# Mutational analysis of a minibinder against a DUF3567 domain-containing protein

Target, a DUF3567 domain-containing protein from the pseudomallei group: MQMIYNSPNYCVVEFPPQDGHHAMNSGGYEIVDKNAQREIFIDGELAARFREHVKQLIQAEPTLDEVDEFLGQFDSLMTQPVVLH

Starting 68-residue minibinder: SEAELIRRLIEIARRYRREWEEFAREFREADAGDGDPETEERILAILRARLERRLFRQIAEEIAFFLQ

Structure prediction before any mutation:
């Protein structure tokens, strides 16, 4: 697992495809809204779309504010952590 | 053999522990002096729980493959 983005407002962590007896997959991403203390884990097709949008965003040489704005689009998909300690 | 399965499960668990320890160190170093420690520990708890769910899934898959 690797932190691929960290700002005062958001954190994104990449989880690589699992080892073992399964075919390789694209892995997944945990997107955390630090202020709301909410998160979403995305994998499969949604993770592939996320990677595509991130590639396009990076090509535009974004500021931290622009990356945070992009990640904020996921806020409506996030849930409150029910069992966190 | 069962001995081989057990050895493989132990290795998997040790690898996940090392991965977590390294990630948590890097995370705390990146946020040192600038974050709210309570918020940082909550985020680490979320990420640790995610990694642990992946560990348990991999363990279950190894056991299922052994039994087939």

The site comprised target strands and neighbouring loops. Target Met1, Met3, Val13, Phe15 and Phe41 offered nonpolar surface, while Gln18, Glu30, Lys34 and Gln37 offered polar partners. The binder faced this surface with two helices joined by a loop.

All structures and effects on binding were computational predictions, not measurements. Every mutation was made in the binder, on the best design so far (the current lead).

## Round 1: Asp31Tyr

Asp31Tyr was predicted to be affinity-neutral and was not retained. In helix 1, Asp31 had hydrogen-bonded to target Asn6 and formed a salt bridge with target Lys34. Tyrosine instead rested against that lysine, perhaps compensating for the lost polar interactions.

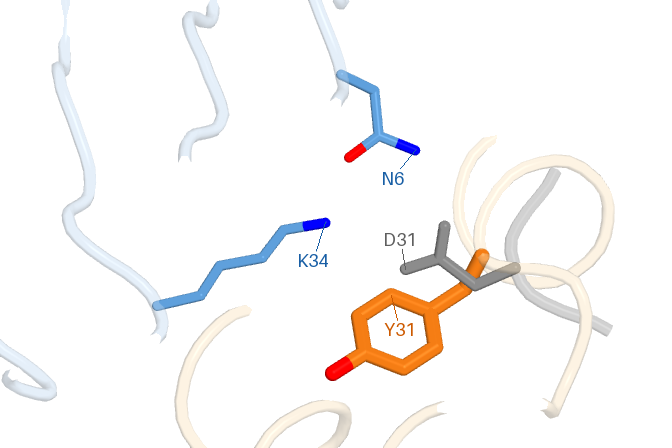
Asp31Tyr, with the old side chain in gray, the new one in orange, and target Asn6 and Lys34 in blue. Each close-up shows one of several predicted models, with close polar atoms joined by dashes; some don't hold up in repeat predictions, and the text doesn't count them.

## Round 2: Arg42Glu/Leu51His

Modelled binding after Arg42Glu/Leu51His moved sharply downward, and the pair was discarded. In helix 2, Arg42 had hydrogen-bonded to target Gln37, and Leu51 had covered target Met1 and Phe15. The variant could not be placed reliably. A polar histidine may suit that nonpolar patch poorly, although the charge reversal could also have contributed.

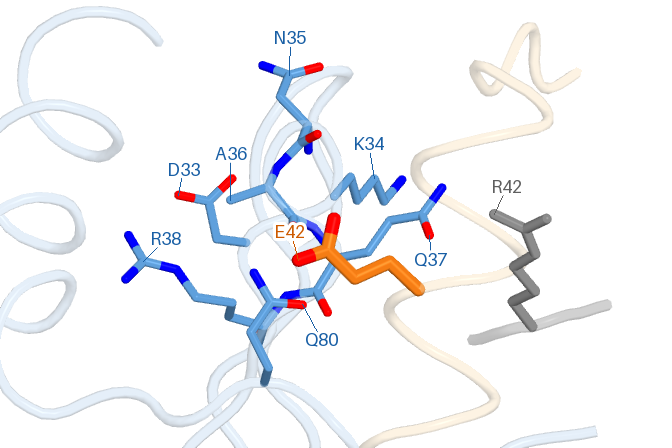
Arg42Glu overlaid on the earlier pose, near target Lys34, Gln37 and Arg38.

## Round 3: Ala45Leu

For Ala45Leu, predicted affinity stayed level, and the current lead stood. Neither side chain at this helix 2 position engaged the target consistently, so the added hydrophobic bulk apparently found no partner.

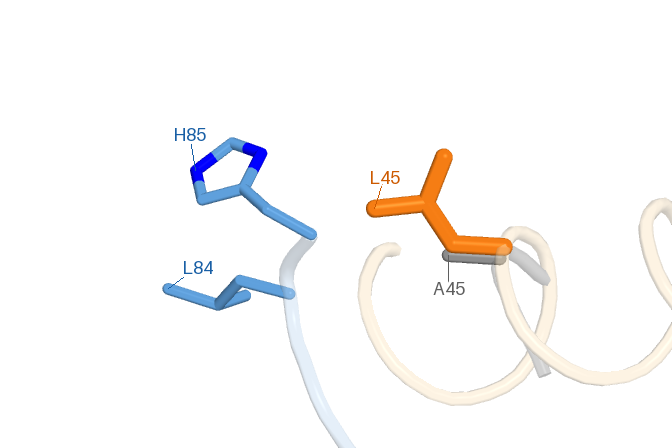
Ala45Leu with target Leu84 and His85.

## Round 4: Trp20Phe/Arg50Ile

Introducing Trp20Phe/Arg50Ile loosened the binder's predicted grip, and neither mutation was kept. Trp20 in helix 1 had touched target Met1, while Arg50 in helix 2 had lain against target Phe15 and Phe41 and paired with target Glu30. The new binding mode was uncertain. Isoleucine cannot form that salt bridge, but its effect was not separated from that of the smaller ring at position 20.

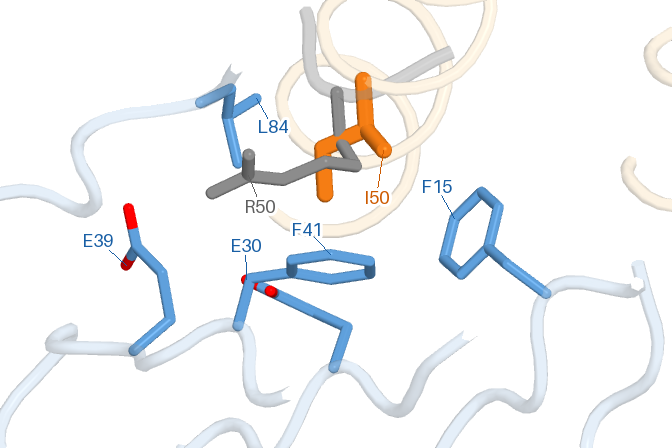
Arg50Ile with target Phe15, Glu30 and Phe41.

## Round 5: Phe23Trp/Gln58Lys

Phe23Trp/Gln58Lys was expected to bind more poorly than the current lead and was dropped. Phe23 in helix 1 had nestled among target Met1, Gln2, Met3 and Val13, whereas Gln58 in helix 2 only grazed target Gln18 and Asp19. Crowding by the larger indole was a plausible cause, though no dependable structure emerged to support it.

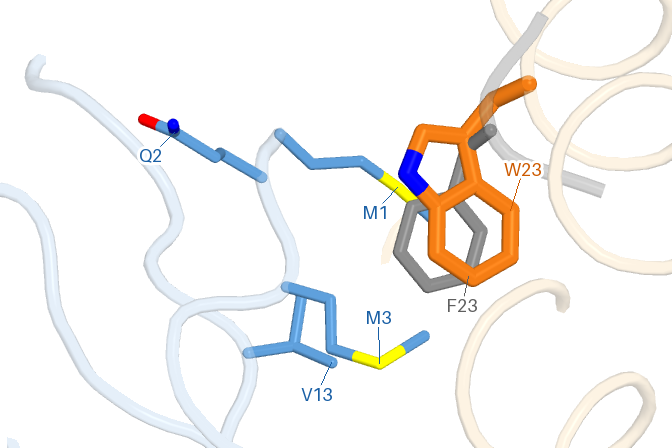
Phe23Trp with target Met1, Gln2, Met3 and Val13.

## Round 6: Tyr16Leu/Phe23Leu

The prediction classed Tyr16Leu/Phe23Leu as affinity-reducing, and it was set aside. Both helix 1 positions lost aromatic rings, with Tyr16 having only brushed target Gln18. The new contacts were unresolved, but leucine may have matched the surface around target Met3 and Val13 less well than phenylalanine.

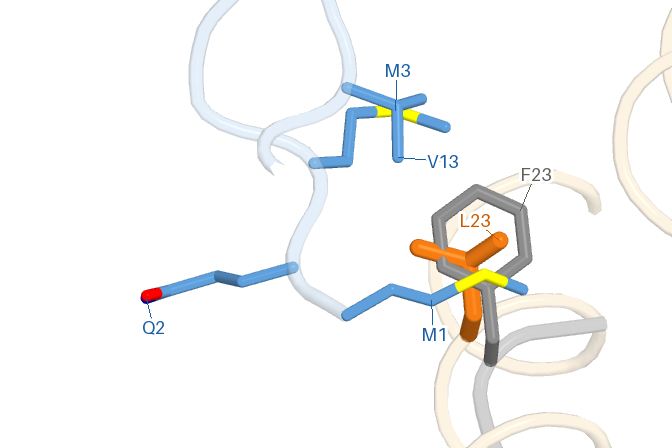
Phe23Leu with target Met1, Gln2, Met3 and Val13.

## Round 7: Ala49Arg

Computed binding moved upward after Ala49Arg, which entered the current lead. Neither residue at this helix 2 position held a persistent target contact, so the contacts did not explain the gain. Longer-range attraction to acidic target residues such as Glu39 was one possibility.

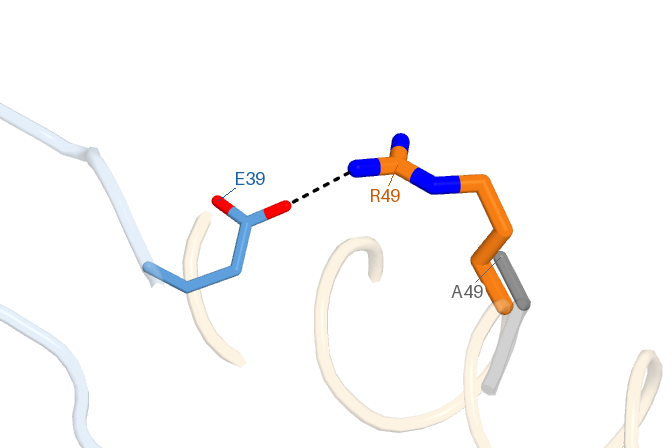
Ala49Arg with target Glu39.

## Round 8: Leu47Ile/Arg50Thr

Predicted affinity held steady for Leu47Ile/Arg50Thr, which was not adopted. In helix 2, Ile47 kept leucine's contact with target Val13 but lost that with target Glu30. Thr50 preserved packing against target Phe15, Glu30 and Phe41, replacing the salt bridge with a hydrogen bond, which may explain the tolerance. Elsewhere, binder Arg49 gained a hydrogen bond to the target Val82 backbone, while binder Arg42 lost its bond to target Gln37.

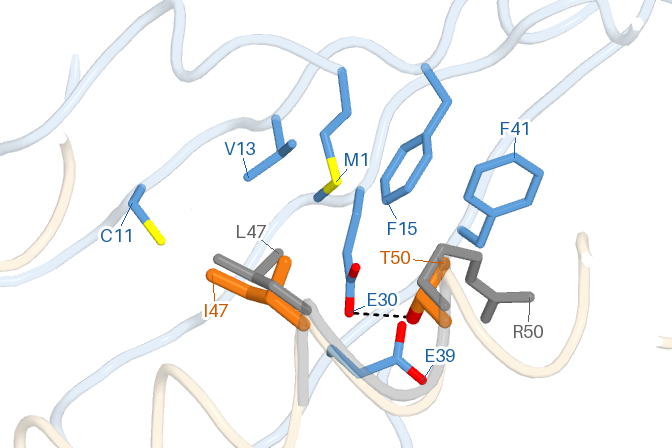
Leu47Ile/Arg50Thr with target Val13, Phe15, Glu30 and Phe41.

## Round 9: Arg54Gln

Arg54Gln left the modelled grip unchanged, and arginine was retained. Arg54 in helix 2 had packed against target Phe15 and Gln18 and hydrogen-bonded to the target Pro16 backbone. Glutamine made only glancing contacts, suggesting that those interactions contributed little net benefit.

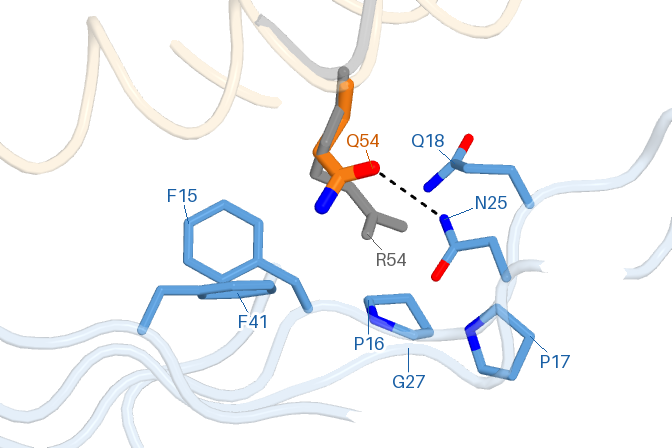
Arg54Gln with target Phe15, Pro16 and Gln18.

## Round 10: Thr39His/Arg54Leu

Thr39His/Arg54Leu gave a far poorer predicted binder and was rejected. Thr39, early in helix 2, had lightly touched target Lys34 and Gln37, and the variant had no well-defined placement. Since glutamine had been tolerated at position 54, losing arginine seemed an insufficient explanation. Leucine beside a polar target loop, the bulkier histidine, or both may have been responsible.

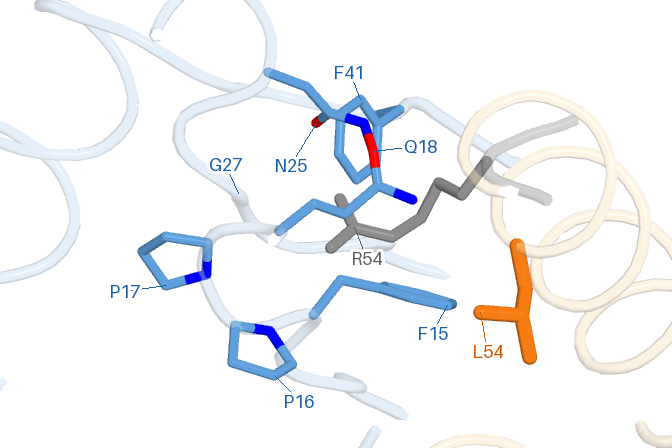
Arg54Leu overlaid on the earlier pose, near target Phe15, Pro16 and Gln18.

## Round 11: Asp31Leu/Arg50Asn

Asp31Leu/Arg50Asn was computed to be strongly affinity-reducing and was not kept. It removed the side chains that had hydrogen-bonded to target Asn6 and paired with target Glu30, and no trustworthy complex resulted. Each position had tolerated another substitution, so the cause may have been these particular replacements or their combination.

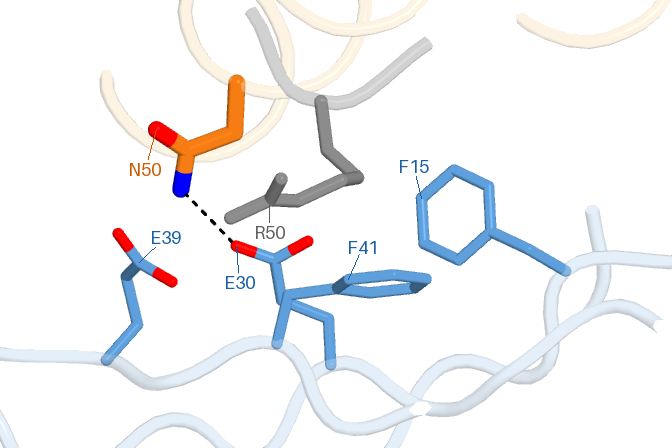
Arg50Asn with target Phe15, Glu30 and Phe41.

## Round 12: Asp34Gln/Gly35Asn

After Asp34Gln/Gly35Asn, predicted binding increased, and both mutations were carried forward. These binder loop positions had previously made no stable target contact. Gln34 now hydrogen-bonded to target Asn6 and Lys34 and leaned on target Pro8, while Asn35 skimmed target Pro8 and Lys34. Binder Phe27, Ala30 and Ile46 gained packing against target Cys11, Met3 and Gln37, respectively, although binder Asp31 lost its bond to target Asn6. Amides both donate and accept hydrogen bonds, and the pair probably helped by drawing the loop into the interface.

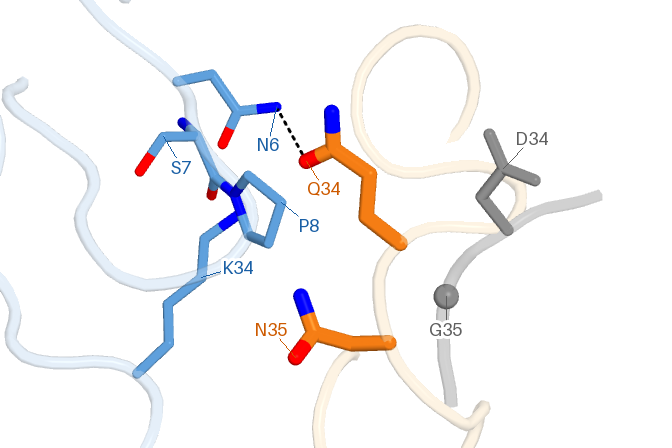
Asp34Gln/Gly35Asn with target Asn6, Ser7, Pro8 and Lys34.

## Round 13: Arg50Tyr

For Arg50Tyr, predicted affinity fell steeply, and the current lead stood. Arginine had combined packing against target Phe15 and Phe41 with a charge complementary to target Glu30. Tyrosine's contacts could not be established. Because the small, neutral threonine had been tolerated alongside Leu47Ile, a poorly fitting rigid ring seemed likelier than charge loss alone.

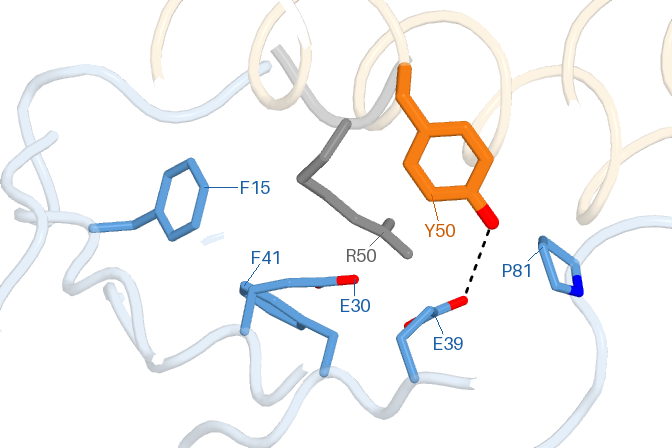
Arg50Tyr with target Phe15, Glu30 and Phe41.

## Round 14: Phe27Gln/Leu47Tyr

Adding Phe27Gln/Leu47Tyr greatly weakened the modelled grip, and the pair was discarded. Phe27 in helix 1 had covered target Met3 and Cys11, and binder Leu47 had met target Val13 and Glu30. Lost nonpolar packing at position 27 and crowding at position 47 were both plausible, but the variant's geometry remained uncertain.

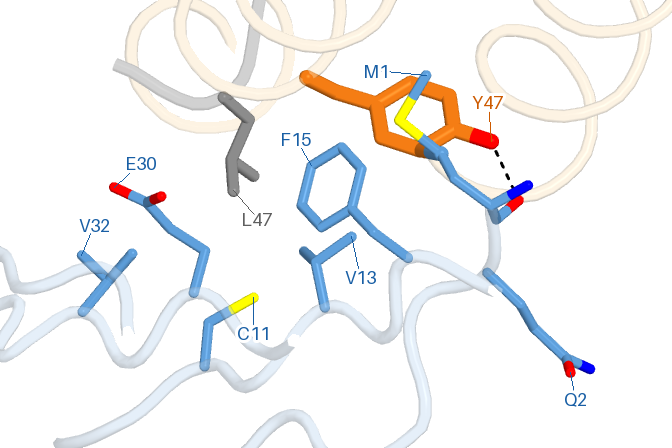
Leu47Tyr with target Cys11, Val13, Glu30 and Val32.

## Round 15: Leu47Met/Gln58Thr

Leu47Met/Gln58Thr was predicted to be on par with the current lead and was not adopted. Flexible Met47 kept leucine's contacts and reached target Phe15, while Thr58 touched target His22 and hydrogen-bonded to target Asn25. Packing was lost at binder Phe27, Ala30 and Gln34, possibly cancelling these gains.

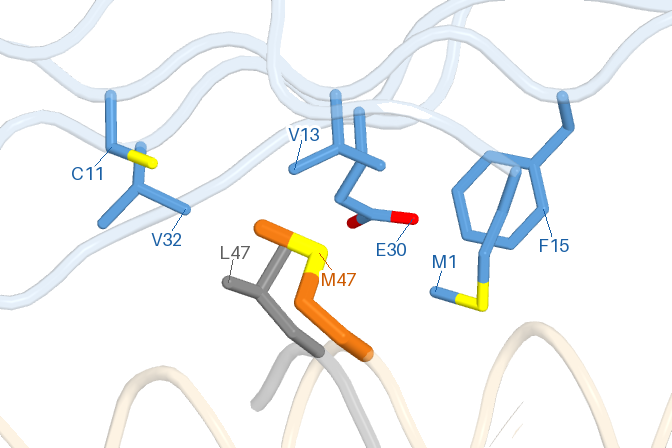
Leu47Met with target Val13, Phe15 and Glu30.

## Round 16: Phe23Tyr/Leu47Lys

Phe23Tyr/Leu47Lys was predicted to reduce affinity severely and was rejected. Both original side chains had rested against target Val13. No reliable arrangement was found for the variant, but burying a hydroxyl and a charge against that nonpolar surface would probably be costly, even with target Glu30 nearby.

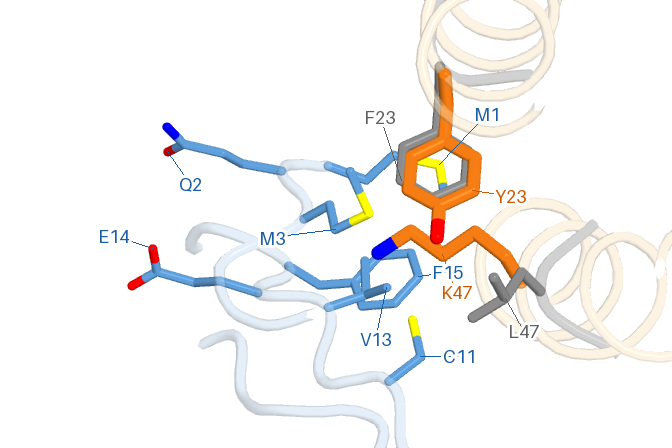
Phe23Tyr/Leu47Lys overlaid on the earlier pose, near target Met1, Met3, Val13 and Phe15.

## Round 17: Ile43Thr/Phe65Arg

Modelled binding moved upward with Ile43Thr/Phe65Arg, which became the current lead. In helix 2, Thr43 gave up isoleucine's contact with target Val32, stayed against target Lys34 and added a hydrogen bond to target Gln37. Phe65, near the helix's end, had packed against target His21, whereas arginine only brushed target Gly20 and His21. Binder Gln34 and Asn35 gained packing against target Ser7 and Pro8, respectively. A small hydroxyl-bearing residue may suit the polar surroundings of position 43, but neither mutation was tested alone.

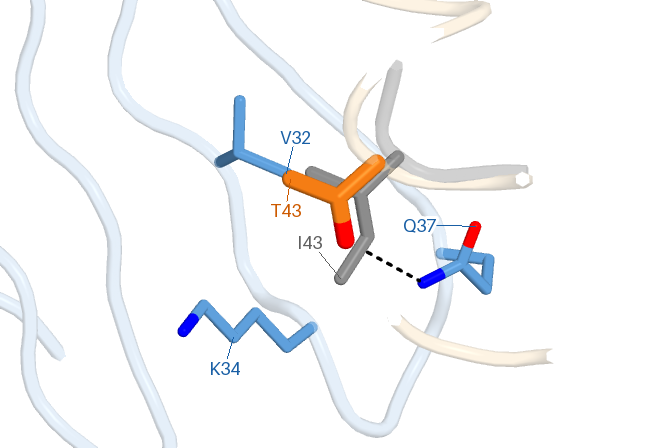
Ile43Thr with target Val32, Lys34 and Gln37.

## Round 18: Arg57Ala/Gln58Leu

For Arg57Ala/Gln58Leu, computed affinity stayed level, and the pair was not retained. Both helix 2 positions touched the target only marginally before and after. Binder Arg54 gained a hydrogen bond to the target Ser26 backbone while binder Tyr16 lost its bond to target Gln18, perhaps an even exchange.

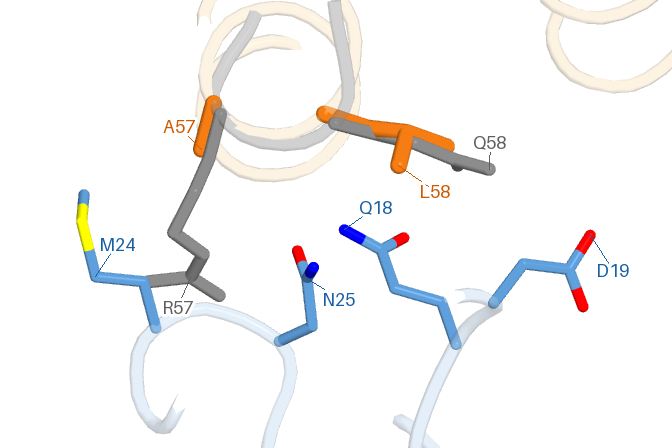
Arg57Ala/Gln58Leu with target Gln18, Asp19, Met24 and Asn25.

## Final design and target preferences

The best design combined Asp34Gln/Gly35Asn/Ile43Thr/Ala49Arg/Phe65Arg. It was predicted to bind far better than the starting design, with a confidently modelled interface.

Final sequence: SEAELIRRLIEIARRYRREWEEFAREFREADAGQNDPETEERTLAILRRRLERRLFRQIAEEIARFLQ

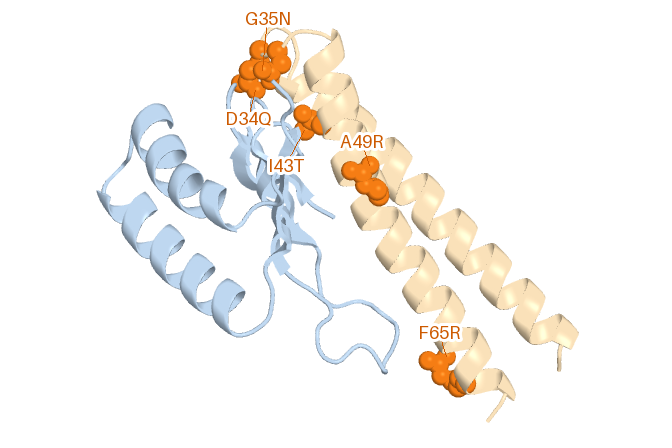
The final complex, with the target in pale blue, the binder in pale orange and the mutated side chains as orange spheres.

The predictions favored a nonpolar core of binder Trp20, Phe23, Phe27, Leu47 and Leu51 over target Met1, Met3, Cys11, Val13 and Phe15. Phenylalanine appeared best at position 23, while position 47 accepted leucine, isoleucine or methionine, although this evidence came entirely from paired mutations. Binder position 50 suited a side chain that both packed against target Phe15 and Phe41 and bonded to target Glu30, as arginine and threonine did.

Around that core, the predictions favored polar binder residues: loop amides at 34 and 35 facing target Asn6 to Pro8 and Lys34, Thr43 together with Arg65, Arg49, and either arginine or glutamine at 54. They disfavored tyrosine at 50 and variants that resized Phe23 or brought polar or charged groups into the core, and they gave no reward for added leucines at peripheral positions 45 and 58.